Q: The target is the AbrB/MazE/SpoVT family DNA-binding domain-containing protein from Paenibacillus macquariensis.

Target sequence: MTADEIMTEIEIMDNGQRIKLLGLLYDKHFNNSGRTWEEVQEERYLKIEAESEPIDTDGQVTIPIEIRTKLNLNTGDTVLFQFQFGRCYVVKTEDSLD

Starting minibinder: MSEEERALYELMLRFFRLQRRVFKRMIENGEDPIKAMVIYEMAEENLAILREKLGITEAEDLADQ

Predicted structure:
Amino acid sequence: MTADEIMTEIEIMDNGQRIKLLGLLYDKHFNNSGRTWEEVQEERYLKIEAESEPIDTDGQVTIPIEIRTKLNLNTGDTVLFQFQFGRCYVVKTEDSLD
Amino acid sequence: MSEEERALYELMLRFFRLQRRVFKRMIENGEDPIKAMVIYEMAEENLAILREKLGITEAEDLADQ
């Protein structure tokens, strides 16, 4: 079976099966941690620190207290939004002390 | 590196690139975006390893997205 034929079969798989196949390839060829793809995935999923309440009709959302504490965000502070490859990073604006 | 090993890594590269595109699309469309984002990050890490093994630059990989 050629590489093109194999990729055709992979492309018609449902996404759940492709995710499972990724895990098998990772576990066999890239895994130097002693943990499976699924264990790493679950560990990272569990590291999600907080989830906000729904954005309101004015486009506003409260930053969860857990995030404000970790970033040392207080009233009057600002944040930067960085958007790369479908991910948004929220970081505290660095203060310039004159 | 053997011919068989290189052929395997090239196939894995094509597969990981496909899945990176799929997960990027899922994130953009809001389809299970938290889980998709975790898997996207893991795929990107493995693509970096594959690029190093195959001698492919990051610029070549970005053109594939």

A: All structures and binding effects here are predictions rather than measurements, and they may be mistaken.

Q: The first step is Ile34→Gly, in the binder's second helix, where isoleucine rests against target Tyr45 and Ile48. What happens?

A: Predicted affinity holds about level, so the starting design stays. Glycine only grazes target Tyr45, while binder Lys35 now lies against that ring. The isoleucine's contacts seem dispensable.

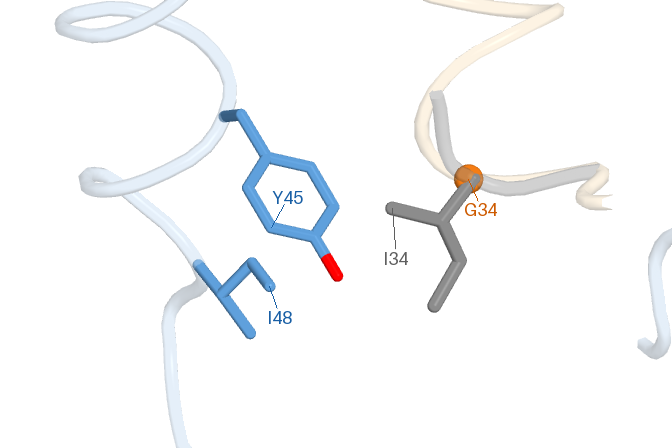
Ile34→Gly near target Tyr45 and Ile48, with the old side chain gray, the new one orange and target residues blue. Here and below, any dashes link polar atoms that lie close in one sampled model; only those that persist from model to model count as bonds in the text.

Q: What about Leu62→Gln, in the binder's third helix? The leucine has no lasting contact with the target.

A: The prediction hardly moves, and the mutation is not kept. Binder Lys35 again meets target Tyr45, but the glutamine stays off the interface, which probably explains the indifference.

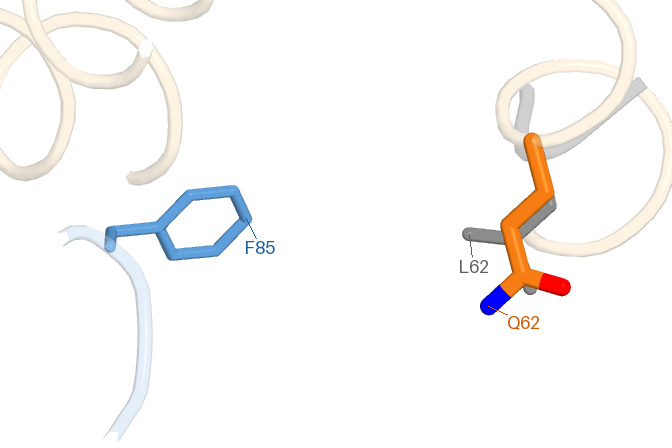
Leu62→Gln, shown with target Phe85.

Q: Next is Arg14→Gln + Phe15→Lys + Glu45→Trp. Binder Arg14 forms a salt bridge with target Asp4 and touches Met7. Binder Phe15 sits among target Ile10, Arg18, Leu21, Leu22 and Leu25, and binder Glu45 pairs with target Arg44.

A: This comes out far behind in the prediction, with no reliable placement on the target. The mutations remove the charge pairs and put a charge in a largely hydrophobic patch. Any of these could hurt, and their effects cannot be separated.

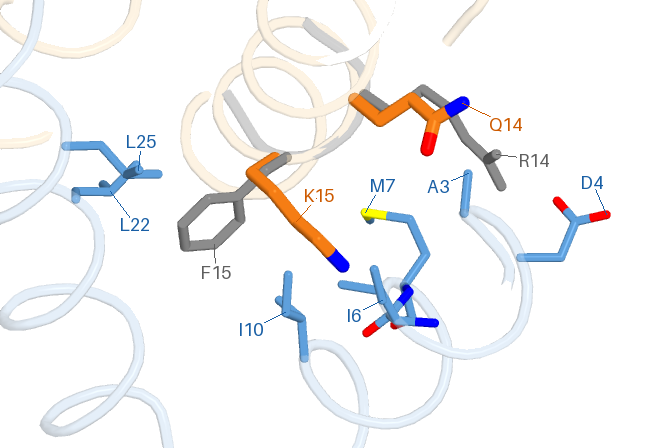
Phe15→Lys and Arg14→Gln laid onto the earlier design's pose, with target Asp4, Met7, Ile10, Leu22 and Leu25.

Q: How does Leu11→Phe fare? This leucine, in the binder's first helix, nestles against target Ala3, Ile6 and Met7.

A: Predicted affinity falls, and the binding arrangement becomes uncertain. Phenylalanine is still hydrophobic, so the likely problem is shape: a broad, rigid ring may not fit where leucine does.

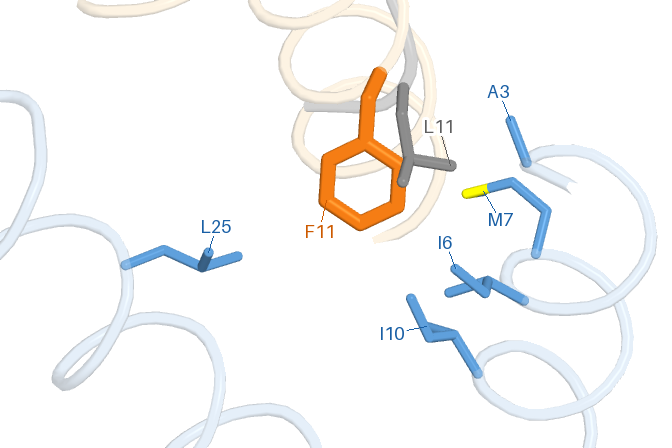
Leu11→Phe beside target Ala3, Ile6 and Met7.

Q: And Asn46→Ser, where the binder's second helix lies against target Tyr26 and Phe30?

A: It comes out ahead in the prediction and becomes the best design so far. Serine just brushes target Tyr26, and binder Lys35 picks up target Tyr45. A smaller side chain may sit more easily by these rings, with less polar surface to strip of water.

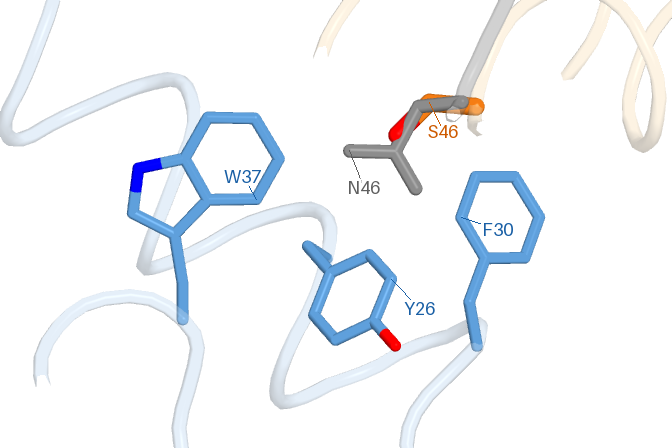
Asn46→Ser near target Tyr26, Phe30 and Trp37.

Q: On that design, the next step is Gln19→His + Ile34→Asp + Met37→Leu. Binder Gln19 hydrogen-bonds to target Asn15 and Arg18 and leans on Leu22. Binder Ile34 touches target Tyr45 here, and binder Met37 touches target Phe85.

A: Predicted affinity falls sharply, and no trustworthy complex emerges. Histidine may be unable to reproduce glutamine's hydrogen bonds, but the new charge at binder position 34 or the branched side chain at 37 could also be responsible.

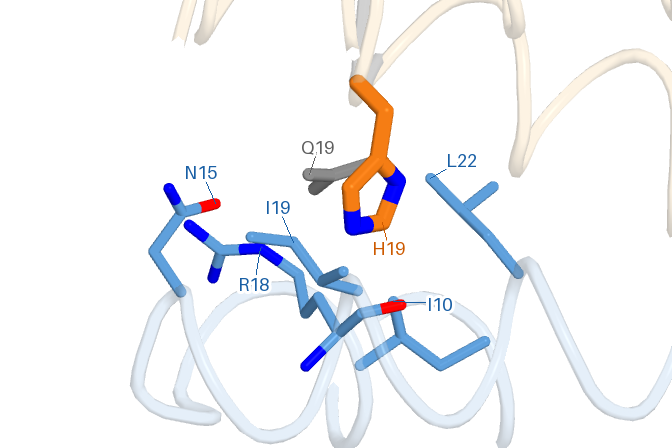
Gln19→His laid onto the earlier design's pose, with target Asn15, Arg18, Ile19 and Leu22.

Q: What does Phe16→Lys do? The ring extends from the binder's first helix to target Leu22.

A: The variant lands far behind in the prediction, without a dependable binding position. Burying lysine's charge against a hydrophobic surface is probably costly, and the ring may also support the binder's own fold.

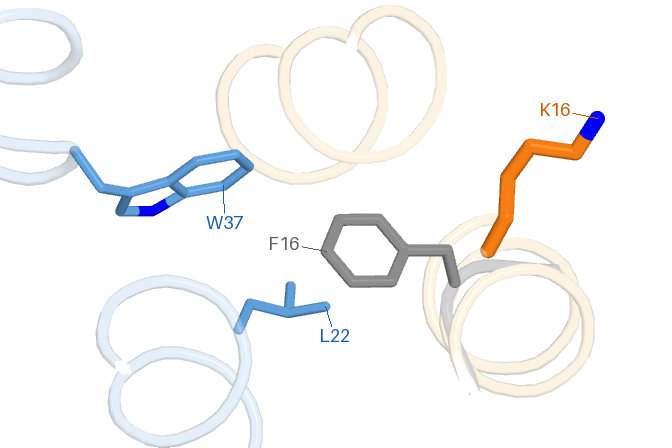
Phe16→Lys laid onto the earlier design's pose, with target Leu22 and Trp37.

Q: Then comes Leu11→Val + Met12→Ala + Arg14→Lys. Binder Leu11 meets target Ala3, Ile6 and Met7, binder Met12 reaches target Leu25, His29 and Phe30, and binder Arg14 pairs with target Asp4 beside Met7.

A: Predicted affinity falls, leaving the docking in doubt. Valine and alanine offer less hydrophobic surface, and lysine keeps the charge but lacks arginine's reach. The first helix may lose its close fit, though no single mutation can be blamed.

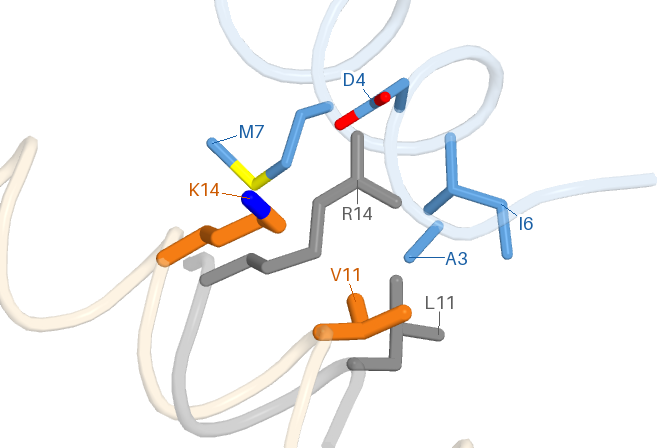
Leu11→Val and Arg14→Lys with target Ala3, Asp4, Ile6 and Met7.

Q: What about Phe15→Val, at the binder position surrounded by target Ile10, Arg18, Leu21, Leu22 and Leu25?

A: It comes out about even in the prediction and is not adopted. Valine touches only target Met7 and Ile10, and binder Leu11 loses target Ala3. Despite the thinner packing, a small hydrophobic side chain apparently suffices.

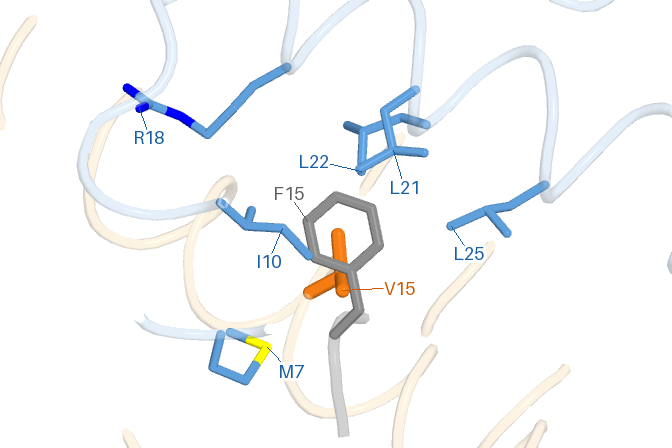
Phe15→Val among target Met7, Ile10, Arg18, Leu21, Leu22 and Leu25.

Q: And Pro33→Ser? The proline, in the binder's second helix, only skims target Phe85.

A: There is little change in predicted affinity, so the best design so far stands. Serine makes no persistent contact with the target, and the proline's light touch probably contributes little.

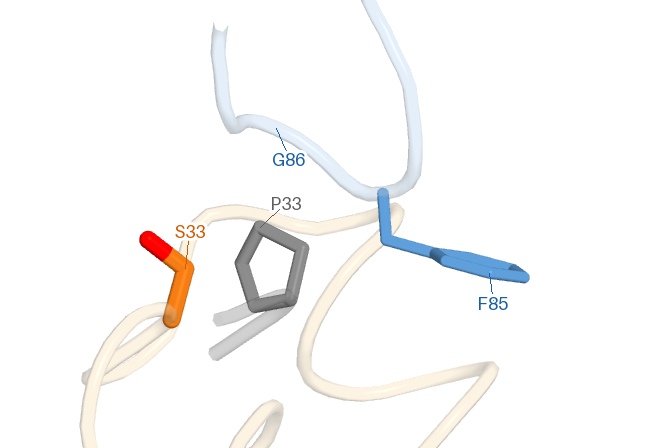
Pro33→Ser near target Phe85 and Gly86.

Q: The next step is Ser46→Trp, replacing the binder serine that brushes target Tyr26.

A: Predicted affinity falls steeply, and the binder has no convincing placement. Serine does better here than asparagine, and tryptophan far worse than serine, which suggests that space beside the target's aromatic rings is tight.

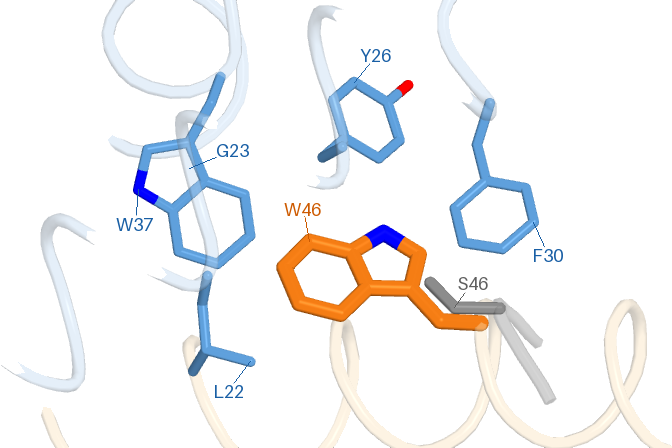
Ser46→Trp with target Leu22, Gly23, Tyr26, Phe30 and Trp37.

Q: How does Phe15→Arg do, against that patch of target Ile10, Arg18, Leu21, Leu22 and Leu25?

A: It ends up far behind in the prediction, with no clear way of docking. Since valine is tolerated, losing the ring is unlikely to be the cause. More likely, a positive charge is unwelcome among hydrophobic residues and near target Arg18. That also fits the earlier variant with lysine here.

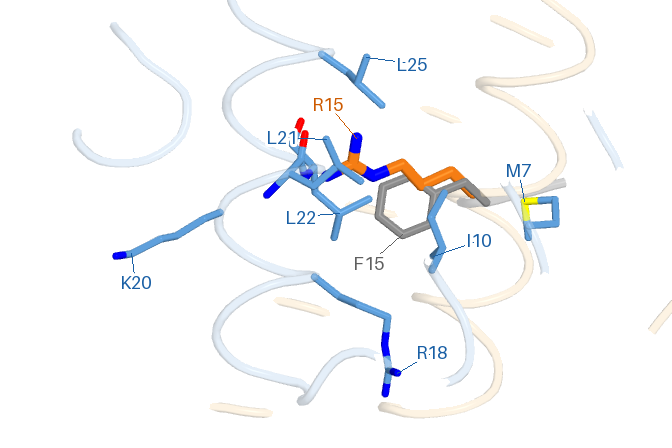
Phe15→Arg laid onto the earlier design's pose, with target Ile10, Arg18, Leu21, Leu22 and Leu25.

Q: What happens with Phe23→Leu? This ring, in the binder's first helix, rests on target Ile19 and Leu22.

A: Predicted affinity rises substantially, making this the best design so far. Leucine has no stable contact with the target, while binder Glu41 gains packing against target Arg87. These contacts do not explain so large a gain. Possibly the smaller side chain lets the helices settle better.

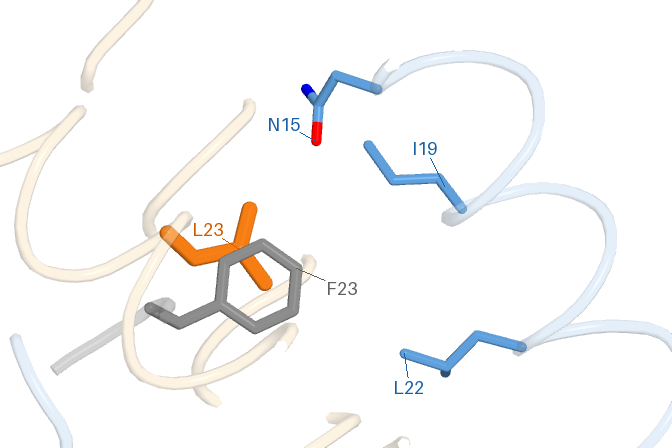
Phe23→Leu near target Asn15, Ile19 and Leu22.

Q: Building on that, we have Tyr9→Lys + Ile34→Gly + Ile49→Val. Binder Tyr9 is off the interface, binder Ile34 lies against target Tyr45 and Ile48, and binder Ile49 touches target Phe30.

A: The combination comes out ahead in the prediction, and all three mutations join the best design so far. Lysine stays off the interface, glycine grazes target Tyr45 and Ile48, and valine keeps the contact with target Phe30. Binder Val38 also gains target Tyr45, perhaps using the freed space. Ile34→Gly alone is neutral in the starting design, so the source of the gain is unclear.

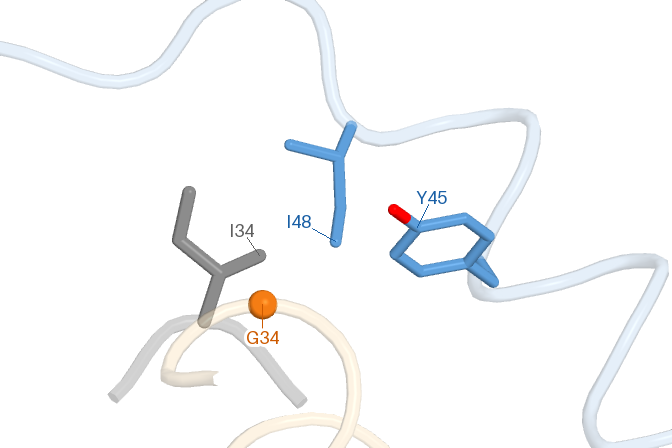
Ile34→Gly beside target Tyr45 and Ile48.

Q: What about Val38→Thr, where the binder's second helix meets target Gln41, Arg44 and Tyr45?

A: The prediction is essentially unchanged, and valine stays. Threonine keeps target Gln41 and Arg44 but loses Tyr45. It has nearly valine's shape, and these fairly polar neighbors can probably accommodate its hydroxyl.

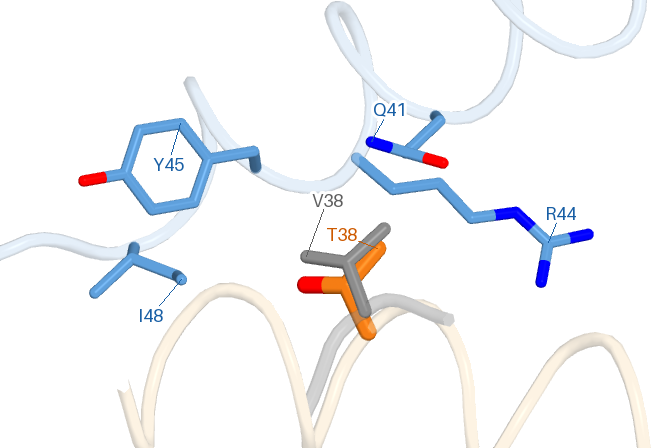
Val38→Thr with target Gln41, Arg44, Tyr45 and Ile48.

Q: And Glu44→Lys? This glutamate, also in the binder's second helix, makes no regular contact with the target.

A: Predicted affinity falls a long way, and the modelled complex becomes unreliable. Direct contacts do not account for this. Reversing the charge might upset the binder's own helices or its longer-range attraction to nearby target arginines.

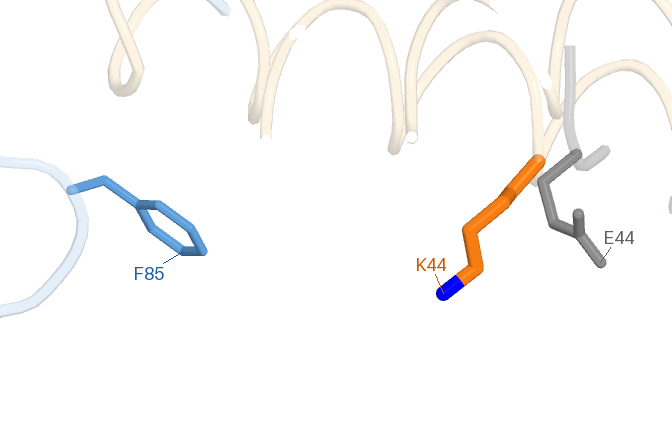
Glu44→Lys, shown with target Phe85.

Q: Next is Gly34→Ser + Met37→Gln + Glu45→Asp. Binder Gly34 grazes target Tyr45 and Ile48, binder Met37 lies along target Arg87, and binder Glu45 forms a salt bridge with target Arg44.

A: This comes out behind in the prediction. Serine lightly touches target Tyr45 and Arg87, glutamine only skims target Phe85, and aspartate keeps the salt bridge. Binder Met42 also loses target Tyr26. Looser packing is a plausible cause, though it cannot be pinned on one mutation.

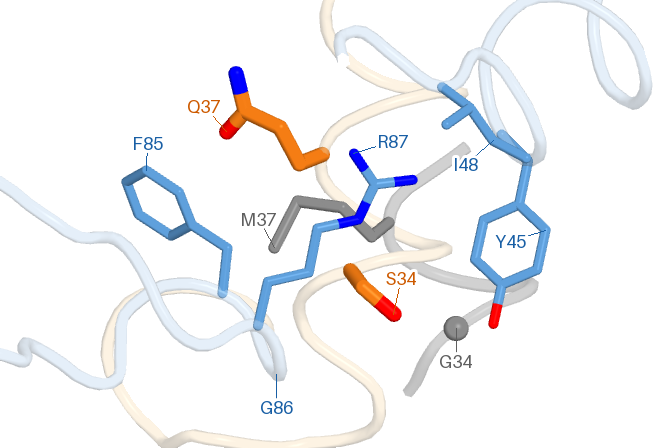
Met37→Gln and Gly34→Ser with target Tyr45, Ile48, Phe85, Gly86 and Arg87.

Q: What does Leu50→Arg do, where the binder's second helix leans on target Phe30?

A: Predicted affinity falls heavily, with no credible bound arrangement. Leucine gives that ring a compact hydrophobic partner, which a long, charged side chain probably cannot replace.

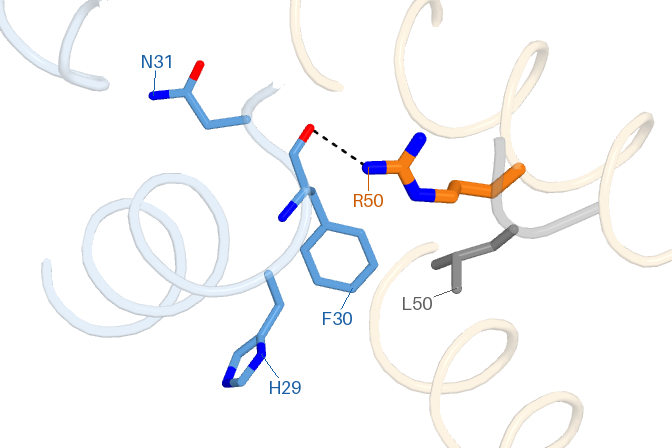
Leu50→Arg near target His29, Phe30 and Asn31.

Q: Which design is best overall?

A: The one carrying Tyr9→Lys + Phe23→Leu + Ile34→Gly + Asn46→Ser + Ile49→Val. It comes out far ahead of the start in the prediction, with a confidently modelled interface.

Final sequence: MSEEERALKELMLRFFRLQRRVLKRMIENGEDPGKAMVIYEMAEESLAVLREKLGITEAEDLADQ

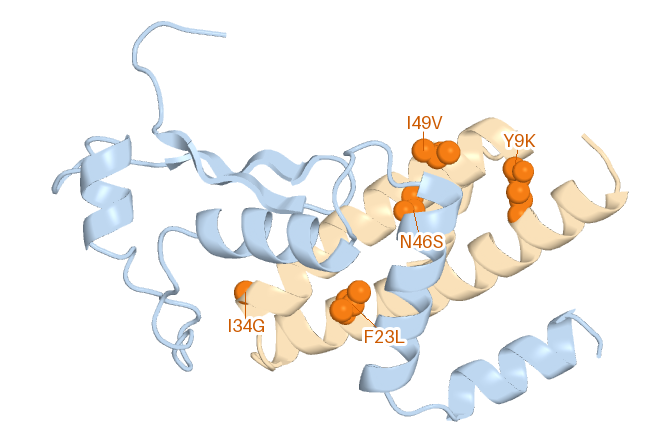
The whole final complex, with the target pale blue, the binder pale orange and the side chains that differ from the start as orange spheres.

Q: So what does this target want from a binder?

A: The predictions favor a hydrophobic face on the binder's first helix. Binder Leu11 fits against target Ala3, Ile6 and Met7, while binder Met12, Phe15 and Phe16 cover the stretch around target Leu22, Leu25 and Phe30. Position 15 accepts valine too. Beside them, binder Arg14 pairs with target Asp4, and binder Gln19 hydrogen-bonds to target Asn15 and Arg18, though neither is changed alone.

On the second helix, the favored design sets binder Met37 against target Arg87, binder Val38, Ile39 and Met42 around target Gln41, and binder Glu45 opposite target Arg44. Binder Ser46, Val49 and Leu50 gather around target Phe30. Smaller side chains do better at two binder positions, leucine at 23 and serine at 46, while 34 needs no side chain.

The predictions argue against positive charge at binder positions 15, 16 and 50, against bulky rings at 11 and 46, and against lysine in place of binder Glu44, even though that residue has no steady contact with the target.